A binder for this site on the DUF922 domain-containing protein from Panacibacter faces two kinds of chemistry at once. An exposed strand edge offers backbone hydrogen bonds, while beside it aromatic side chains from that strand and a neighbouring helix form a hydrophobic surface with a charged rim. All complexes described here are modelled, and the binding outcomes are predictions drawn from them.

The target sequence is: MKKAFIIISIIFSILPHKIFCQDTINWRPSYKLTWQDFRAKPDEASEFGALSDCSISYSFIYKDDSLSFKIASLFTRSKSWLKFRDDTILLKHEQGHFDINELFTRKLKKAFKAYSFNPVSVNKDLEAIFNKVWEEKKAFDARYDKETDHSINKAKQLEWSEMIATELNDLNEFK

The starting binder is: MSDADVVEIERDGPPPENAEAFFDLVREAMADGAPVRATITLDDPTNPRDDEPVFVRARIRVERLPDDD

Backbone model:
């Protein structure tokens, strides 16, 4: 009885630690980036204080004139770096990049869910949706960095952080 | 495995060109009616701008599945 309880407790304690060992992590509402998520050597020649390697992974299975999909917002620790590991505003700025990546992942999910399957044109239609959402994401990310001056404009950083949180909440059903 | 059962590609390029390459591979894989599993992962590291977007890494995997899968 007691030995079995100890074994269960040890297994339960190991599971949260496993998340910290993963190199690529999914966006989650319950997880905020920390200094330990930025594991690449800083590029000292860069004019920027950080780099976040965000990605979107789109997977689908096409079978019997039907389409299923999974789309994930990802962050790669081994390719991401911070020059200043005690600058909490910079860390929040990088969280904003990951949150924008999730926002556009949700926009992509919404668009694909609304797509009326057409077996003649499906690949062209999915390509058009994909390209439109990516163009919007690039513009949104560029505005974010320009208006916040890469975290230096603190008032704009706060404003953007609140706007991103609002837009994520508006798309919560596509989490 | 027969030819074209699995195609894996990494490429750098603008996102529209990466998407076109991906969906071209999907179209080819679907040509005989086999089920297809396809994944594209686009890396978008934070950079100042994409005035000339040359370096978005795409990792593409397209797989034709056996008929009874």
């Amino acid at each position: 009885m007691k030995k079995a309880f100890i074994i269960i407790s040890i297994i339960f304690s190991i599971l949260p630690h496993k998340i910290f060992c993963q190199d690529t992590i999914n966006w989650r509402p319950s997880y905020k980036l920390t200094w330990q998520d930025f594991r690449a050597k800083p590029d000292e020649a860069s004019e920027f204080g950080a780099l976040s390697d965000c990605s979107i992974s789109y997977s689908f299975i096409y079978k019997d004139d039907s389409l299923s999909f999974k789309i994930a917002s990802l962050f790669t620790r081994s390719k991401s770096w911070l020059k200043f590991r005690d600058d909490t505003i910079l860390l929040k700025h990088e969280q904003g990049h990951f949150d924008i990546n999730e926002l556009f992942t949700r926009k992509l999910k919404k668009a694909f869910k609304a797509y009326s399957f057409n077996p003649v044109s499906v690949n062209k239609d999915l390509e058009a949706i994909f390209n439109k959402v990516w163009e919007e994401k690039k513009a949104f990310d560029a505005r974010y960095d320009k208006e916040t001056d890469h975290s230096i404009n603190k008032a704009k950083q706060l404003e953007w952080s609140e706007m991103i949180a609002t837009e994520l909440n508006d798309l919560n059903e596509f989490k | 495995m027969s030819d074209a059962d699995v195609v894996e590609i990494e490429r750098d390029g603008p996102p529209p060109e990466n998407a076109e390459a991906f969906f071209d591979l999907v179209r080819e894989a679907m040509a005989d009616g086999a089920p297809v599993r396809a994944t594209i992962t686009l890396d978008d590291p934070t950079n100042p701008r994409d005035d000339e977007p040359v370096f978005v890494r795409a990792r593409i995997r397209v797989e034709r599945l056996p008929d009874d899968d």

The binder's second strand and the loop after it, from Val36 to Thr46, pair with the target backbone from Tyr62 to Ser52. Its first helix lays Ala19, Phe22, Phe23, Val26 and Met30 against the adjacent surface. Each round makes replacements in the working design, the best-ranked sequence up to that point.

## Round 1: Strand and loop

T39H+D43S+T46S leaves predicted binding essentially unchanged. His39 keeps the hydrogen bond to target Ser59 and adds one to the Tyr58 backbone, while Ser46 preserves the threonine's bonds to target Ser52. Ser43 removes a negative charge beside target Asp53, but like charges approach elsewhere, including binder Asp50 and target Glu47. Gains and losses may cancel, and the starting sequence stays.

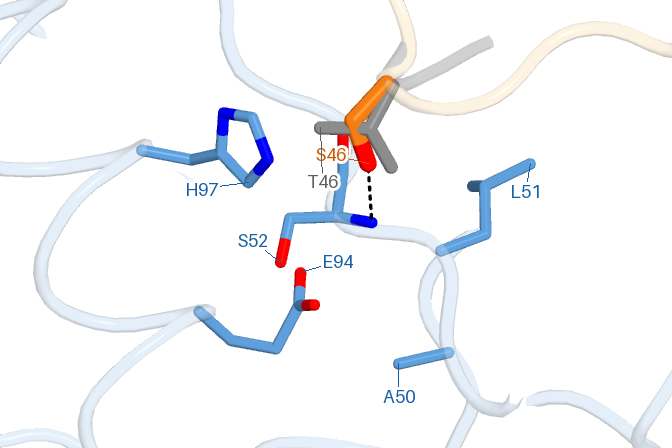
T46S near target Ser52 and His97, with the old side chain gray, the new one orange and target residues blue. The close-ups each come from a single predicted structure, whose polar contacts are dashed; the discussion ignores those that don't recur across predictions.

## Round 2: Isoleucine in the helix

F23I ranks far worse. Phe23 rests against Asn123, Leu126 and Glu127 on the target helix, and the variant cannot be placed reliably. A shorter, beta-branched side chain probably cannot cover the surface that the flat ring does.

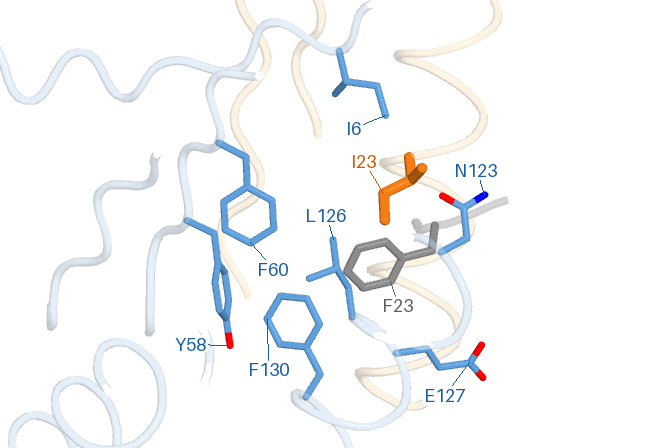
F23I among target Phe60, Asn123, Leu126 and Glu127.

## Round 3: Added hydrophobic bulk

A19F+R37F+A38V is predicted to bind far worse. In the working design, Ala19 sits against target Phe130, Arg37 against Ile61 and Ala38 against Phe60. Enlarging the alanines could hold the binder off these rings, but no dependable complex emerges to show which replacement matters.

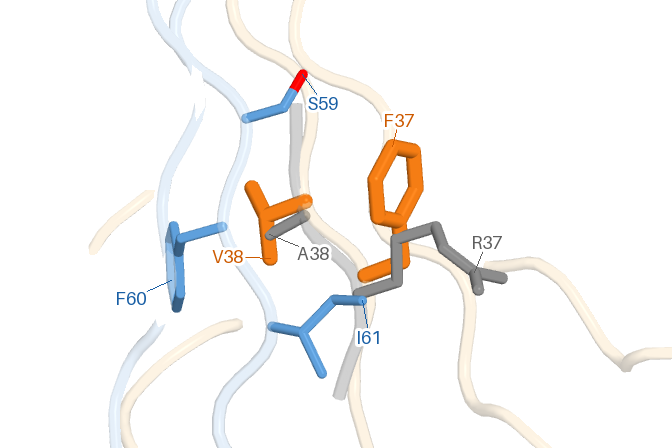
A38V and R37F by target Ser59, Phe60 and Ile61, with the variant overlaid on the earlier pose.

## Round 4: A proline and two threonines

With P15T+T41M+T46Q, predicted binding is greatly reduced. Originally Pro15 only grazes target Asn131, Thr41 hydrogen-bonds to Ser57, and Thr46 holds the loop against Ser52 and His97. Methionine has no hydroxyl to offer Ser57, which is one possible cost, though the variant's placement is too uncertain to read.

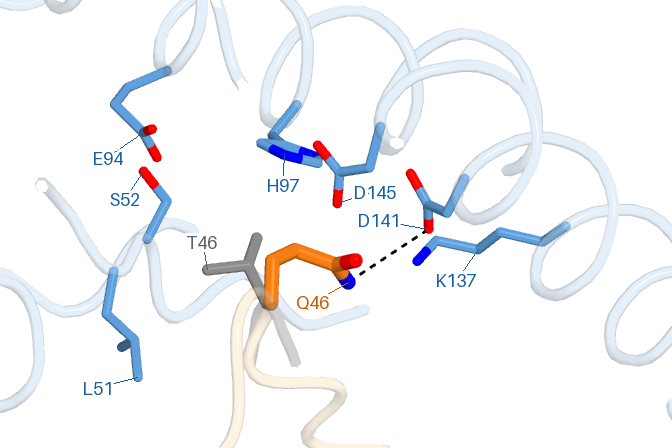
T46Q with target Ser52, Glu94 and His97.

## Round 5: Glycine in the helix

A19G ranks worse. The alanine methyl lies against target Phe130, whereas glycine only skims that ring and Glu127. The loss probably reflects this small hydrophobic contact, perhaps together with glycine's tendency to loosen a helix.

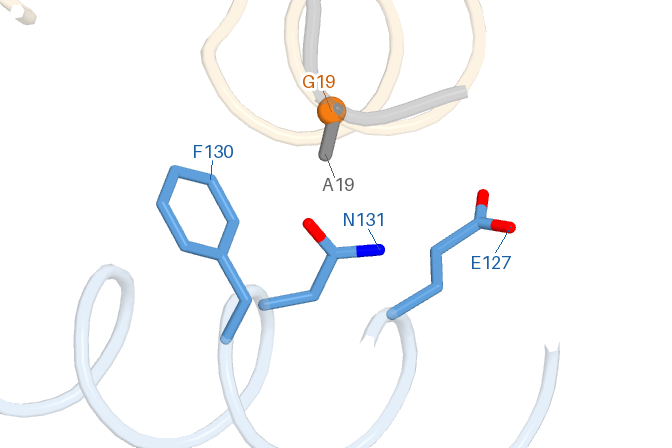
A19G facing target Glu127, Phe130 and Asn131.

## Round 6: Two acids and a ring

P16D+M30E+L42F is predicted to bind much worse. Phe42 keeps the leucine's backbone bond to target Ile56 and its contacts with Phe130 and Trp134. It also reaches target Tyr58, but binder Phe22 loses that contact, suggesting competition for space. Glu30 puts a charge against target Tyr62 where methionine was, and Asp16 sits near target Glu127, so any of these could contribute.

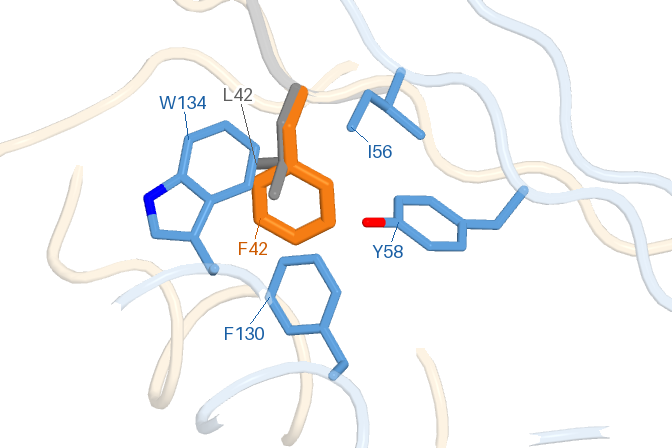
L42F among target Ile56, Tyr58, Phe130 and Trp134.

## Round 7: Branching on the strand

A38I sharply reduces predicted binding. Ala38 both pairs with the backbone of target Phe60 and nestles against that residue. The isoleucine variant has no trustworthy placement, and the likely explanation is that a branched side chain does not fit while the strands stay paired.

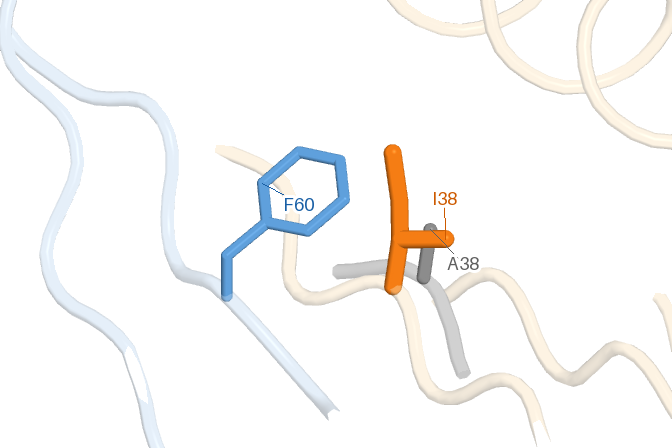
A38I next to target Phe60.

## Round 8: Tryptophan in the loop

D50W is predicted to bind worse. Neither residue at position 50 makes a lasting target contact, yet binder Phe22 loses target Tyr58, and Val26 and Ala38 lose Phe60. The effect appears indirect, and local contacts do not explain it.

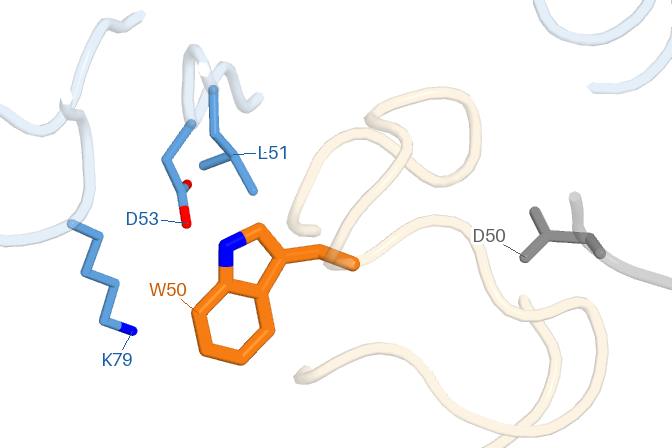
D50W with target Leu51, Asp53 and Lys79, the old binder overlaid on the new pose.

## Round 9: Helix, strand and loop

F23K+A38G+D44E ranks far worse, and its bound arrangement is unresolved. Lysine replaces the ring that lies on target Leu126, glycine removes the methyl against Phe60, and glutamate lengthens the acid that forms a salt bridge with Lys137. Each is a plausible cost, but they cannot be separated here.

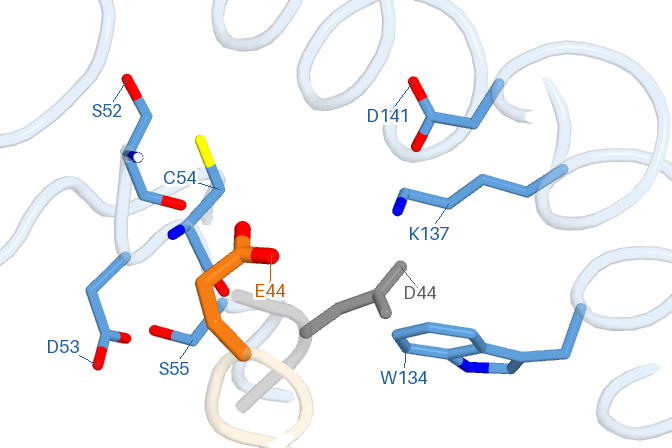
D44E near target Trp134, Lys137 and Asp141, with the variant superposed on the earlier pose.

## Round 10: Tyrosines and a glutamine

Predicted binding falls steeply with F23Y+R27Q+D50Y. In the working design Arg27 only brushes target Asn123, and Asp50 has no steady partner. Tyr23 keeps the ring but adds a hydroxyl that may be costly to bury near target Leu126. Without a reliable complex or a single replacement to compare, that remains a guess.

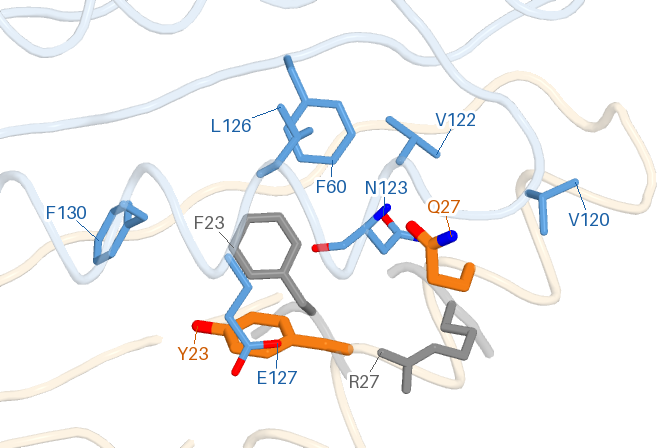
F23Y and R27Q near target Phe60, Asn123 and Leu126, with the variant set onto the earlier pose.

## Round 11: Tryptophan on the strand

A38W+T46L+D50K is predicted to bind far worse, with no convincing docked structure. Tryptophan needs much more room than alanine beside target Phe60, which fits the crowding inferred for A38I. Leu46 also removes the small polar side chain next to target Ser52, so position 38 need not be the only cause.

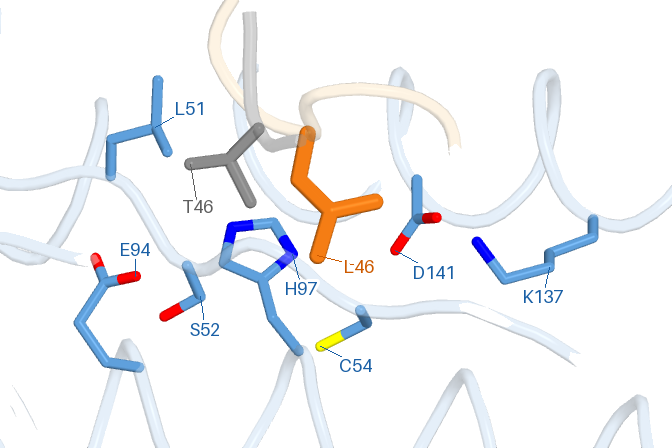
T46L beside target Ser52, Glu94 and His97.

## Round 12: An amide in the helix

F23N ranks much worse. The new contacts cannot be read with confidence, but a small polar amide is an unlikely substitute for a ring spanning target Asn123, Leu126 and Glu127. Together with F23I, this suggests that the site rewards both hydrophobicity and shape.

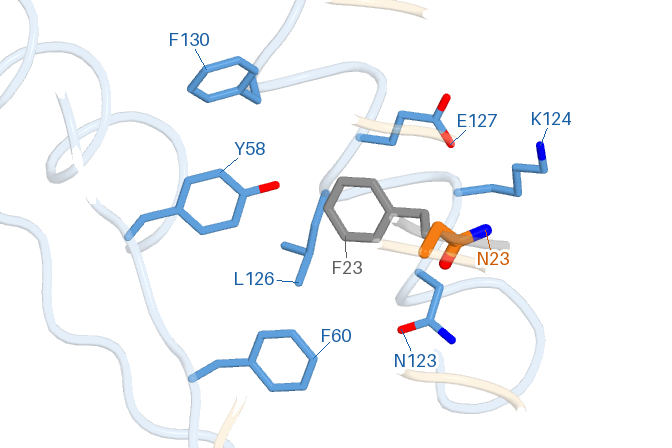
F23N with target Phe60, Asn123, Leu126 and Glu127.

## Round 13: The loop proline

P45Y reduces predicted binding. Pro45 leans on target Leu51 and Asp53, whereas tyrosine finds no stable partner. Binder Thr46 also loses its backbone pairing with target Ser52, and Ala38 its packing against Phe60. The proline's rigidity may help hold the loop in register.

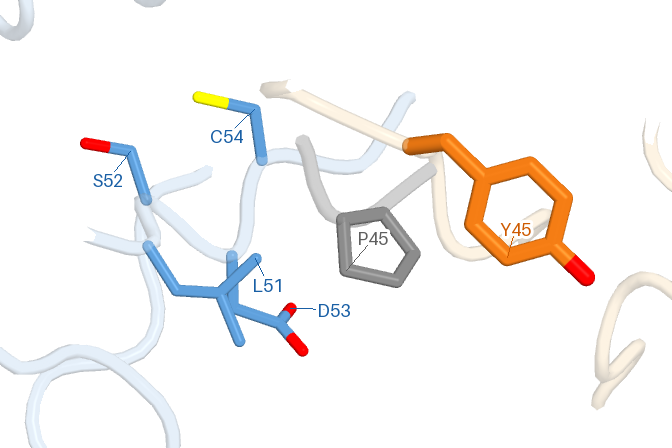
P45Y alongside target Leu51, Ser52, Asp53 and Cys54.

## Round 14: Redistributed charge

E20I+R37M+T41K ranks far worse. Glu20 is only marginally in contact with target Glu127, while Arg37 lies along Ile61 and Thr41 bonds to Ser57. The variant gives no reliable geometry. Losing Thr41 is a feature shared with round 4, but neither round isolates it.

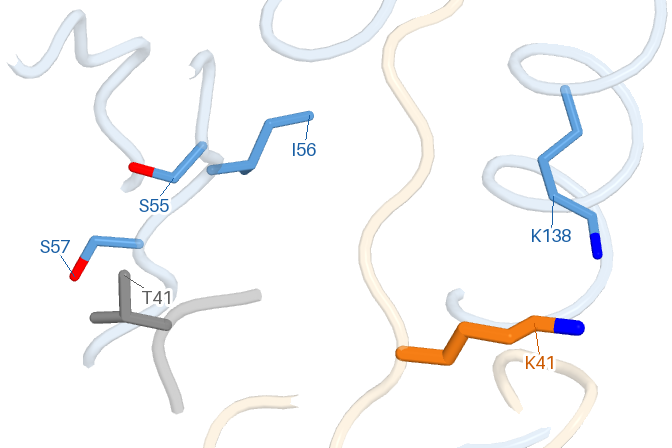
T41K near target Ser55, Ser57 and Lys138, with the variant overlaid on the earlier pose.

## Round 15: Around the strand's end

With D43L+D44W+T46Q, the binder is predicted to bind far worse. Leu43 removes the repulsion with target Asp53, Trp44 meets Trp134 and Lys138, and Gln46 hydrogen-bonds to His97. However, the salt bridge to target Lys137 and the backbone bonds to Cys54 and Ser52 disappear, as does the packing of binder Pro45. New side-chain contacts apparently cannot make up for an unpaired loop.

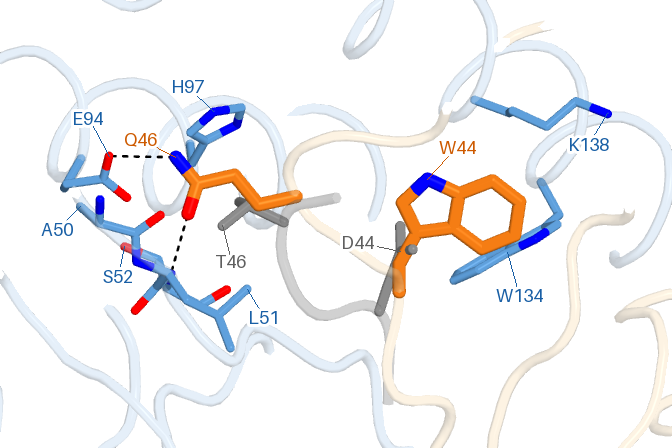
T46Q and D44W with target Leu51, His97, Trp134 and Lys138.

## Round 16: An acid on the strand

T39D ranks better and becomes the working design. Like threonine, Asp39 touches target Ser59 and hydrogen-bonds to it, and a carboxylate may be the better acceptor for that hydroxyl. Elsewhere, binder Pro16, Val26 and Val36 gain contacts with target Trp134, Asn123 and Tyr62 respectively, while Phe22 loses Tyr58, and Val26 and Ala38 lose their packing against Phe60. This mixed exchange does not clearly explain the gain.

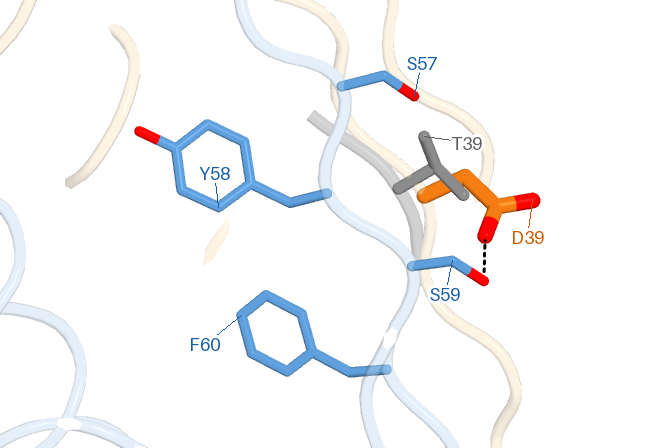
T39D across from target Ser57, Tyr58, Ser59 and Phe60.

## Round 17: A charge reversal and two close substitutes

R27D+I40L+T46S improves predicted binding over the T39D design, and all three are kept. Where arginine only brushed target Asn123, Asp27 settles against it with a hydrogen bond, a role that suits a short acceptor facing an amide. Leu40 retains the isoleucine's contacts with target Tyr58, and Ser46 the threonine's with Ser52 and His97. Binder Glu20 and Asp24 now lie near target Glu127, and Thr41 lets go of Ser57. Asp27 makes the most visible local change, but its share of the gain is not isolated.

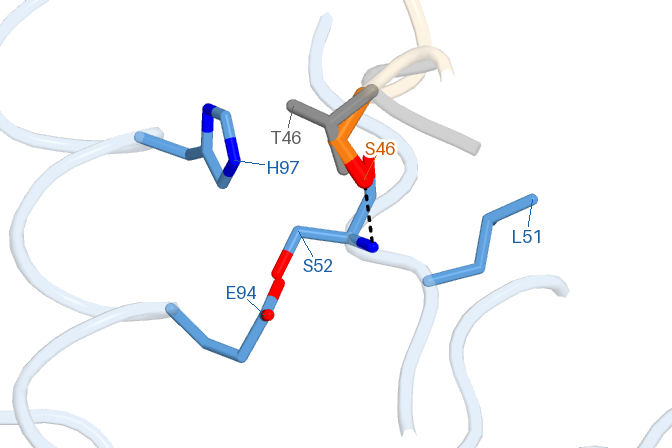
T46S beside target Leu51, Ser52, Glu94 and His97.

## The resulting design

The best design overall carries R27D+T39D+I40L+T46S and ranks far better than the start, with a confidently modelled interface.

Its sequence is: MSDADVVEIERDGPPPENAEAFFDLVDEAMADGAPVRADLTLDDPSNPRDDEPVFVRARIRVERLPDDD

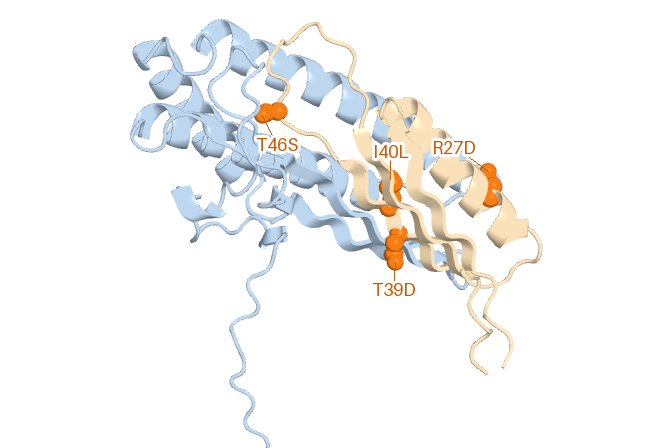
The final complex, with the target pale blue, the binder pale orange and side chains that differ from the start as orange spheres.

The predictions favor, first, an intact run of backbone pairing. Binder positions 36, 38, 40, 42, 44 and 46 bond to target Tyr62, Phe60, Tyr58, Ile56, Cys54 and Ser52 respectively. Along it they favor alanine at 38, aliphatic residues at 36, 40 and 42, and aspartate at 39 facing target Ser59, the only replacement shown to help by itself. The preferred loop keeps Asp44 for target Lys137, proline at 45, and a small hydroxyl residue at 46 beside target His97.

On the binder helix, the favored pattern is Phe23 against target Phe60 and Leu126, Ala19 against Phe130, and hydrophobic Phe22, Val26 and Met30 over Phe60 and Tyr62. Polar residues serve the rim: in the final model, binder Asp27 bonds to target Asn123, and Asp24, Asp43, Arg49 and Asp68 form salt bridges with target Lys124, Lys79, Glu47 and Lys63 respectively.

The predictions argue against replacing Phe23, enlarging Ala38, trimming Ala19 to glycine, or putting bulky residues in the loop, even where they do not touch the target. Some like charges at the rim appear tolerable, whereas the variants that visibly give up backbone pairing rank worse.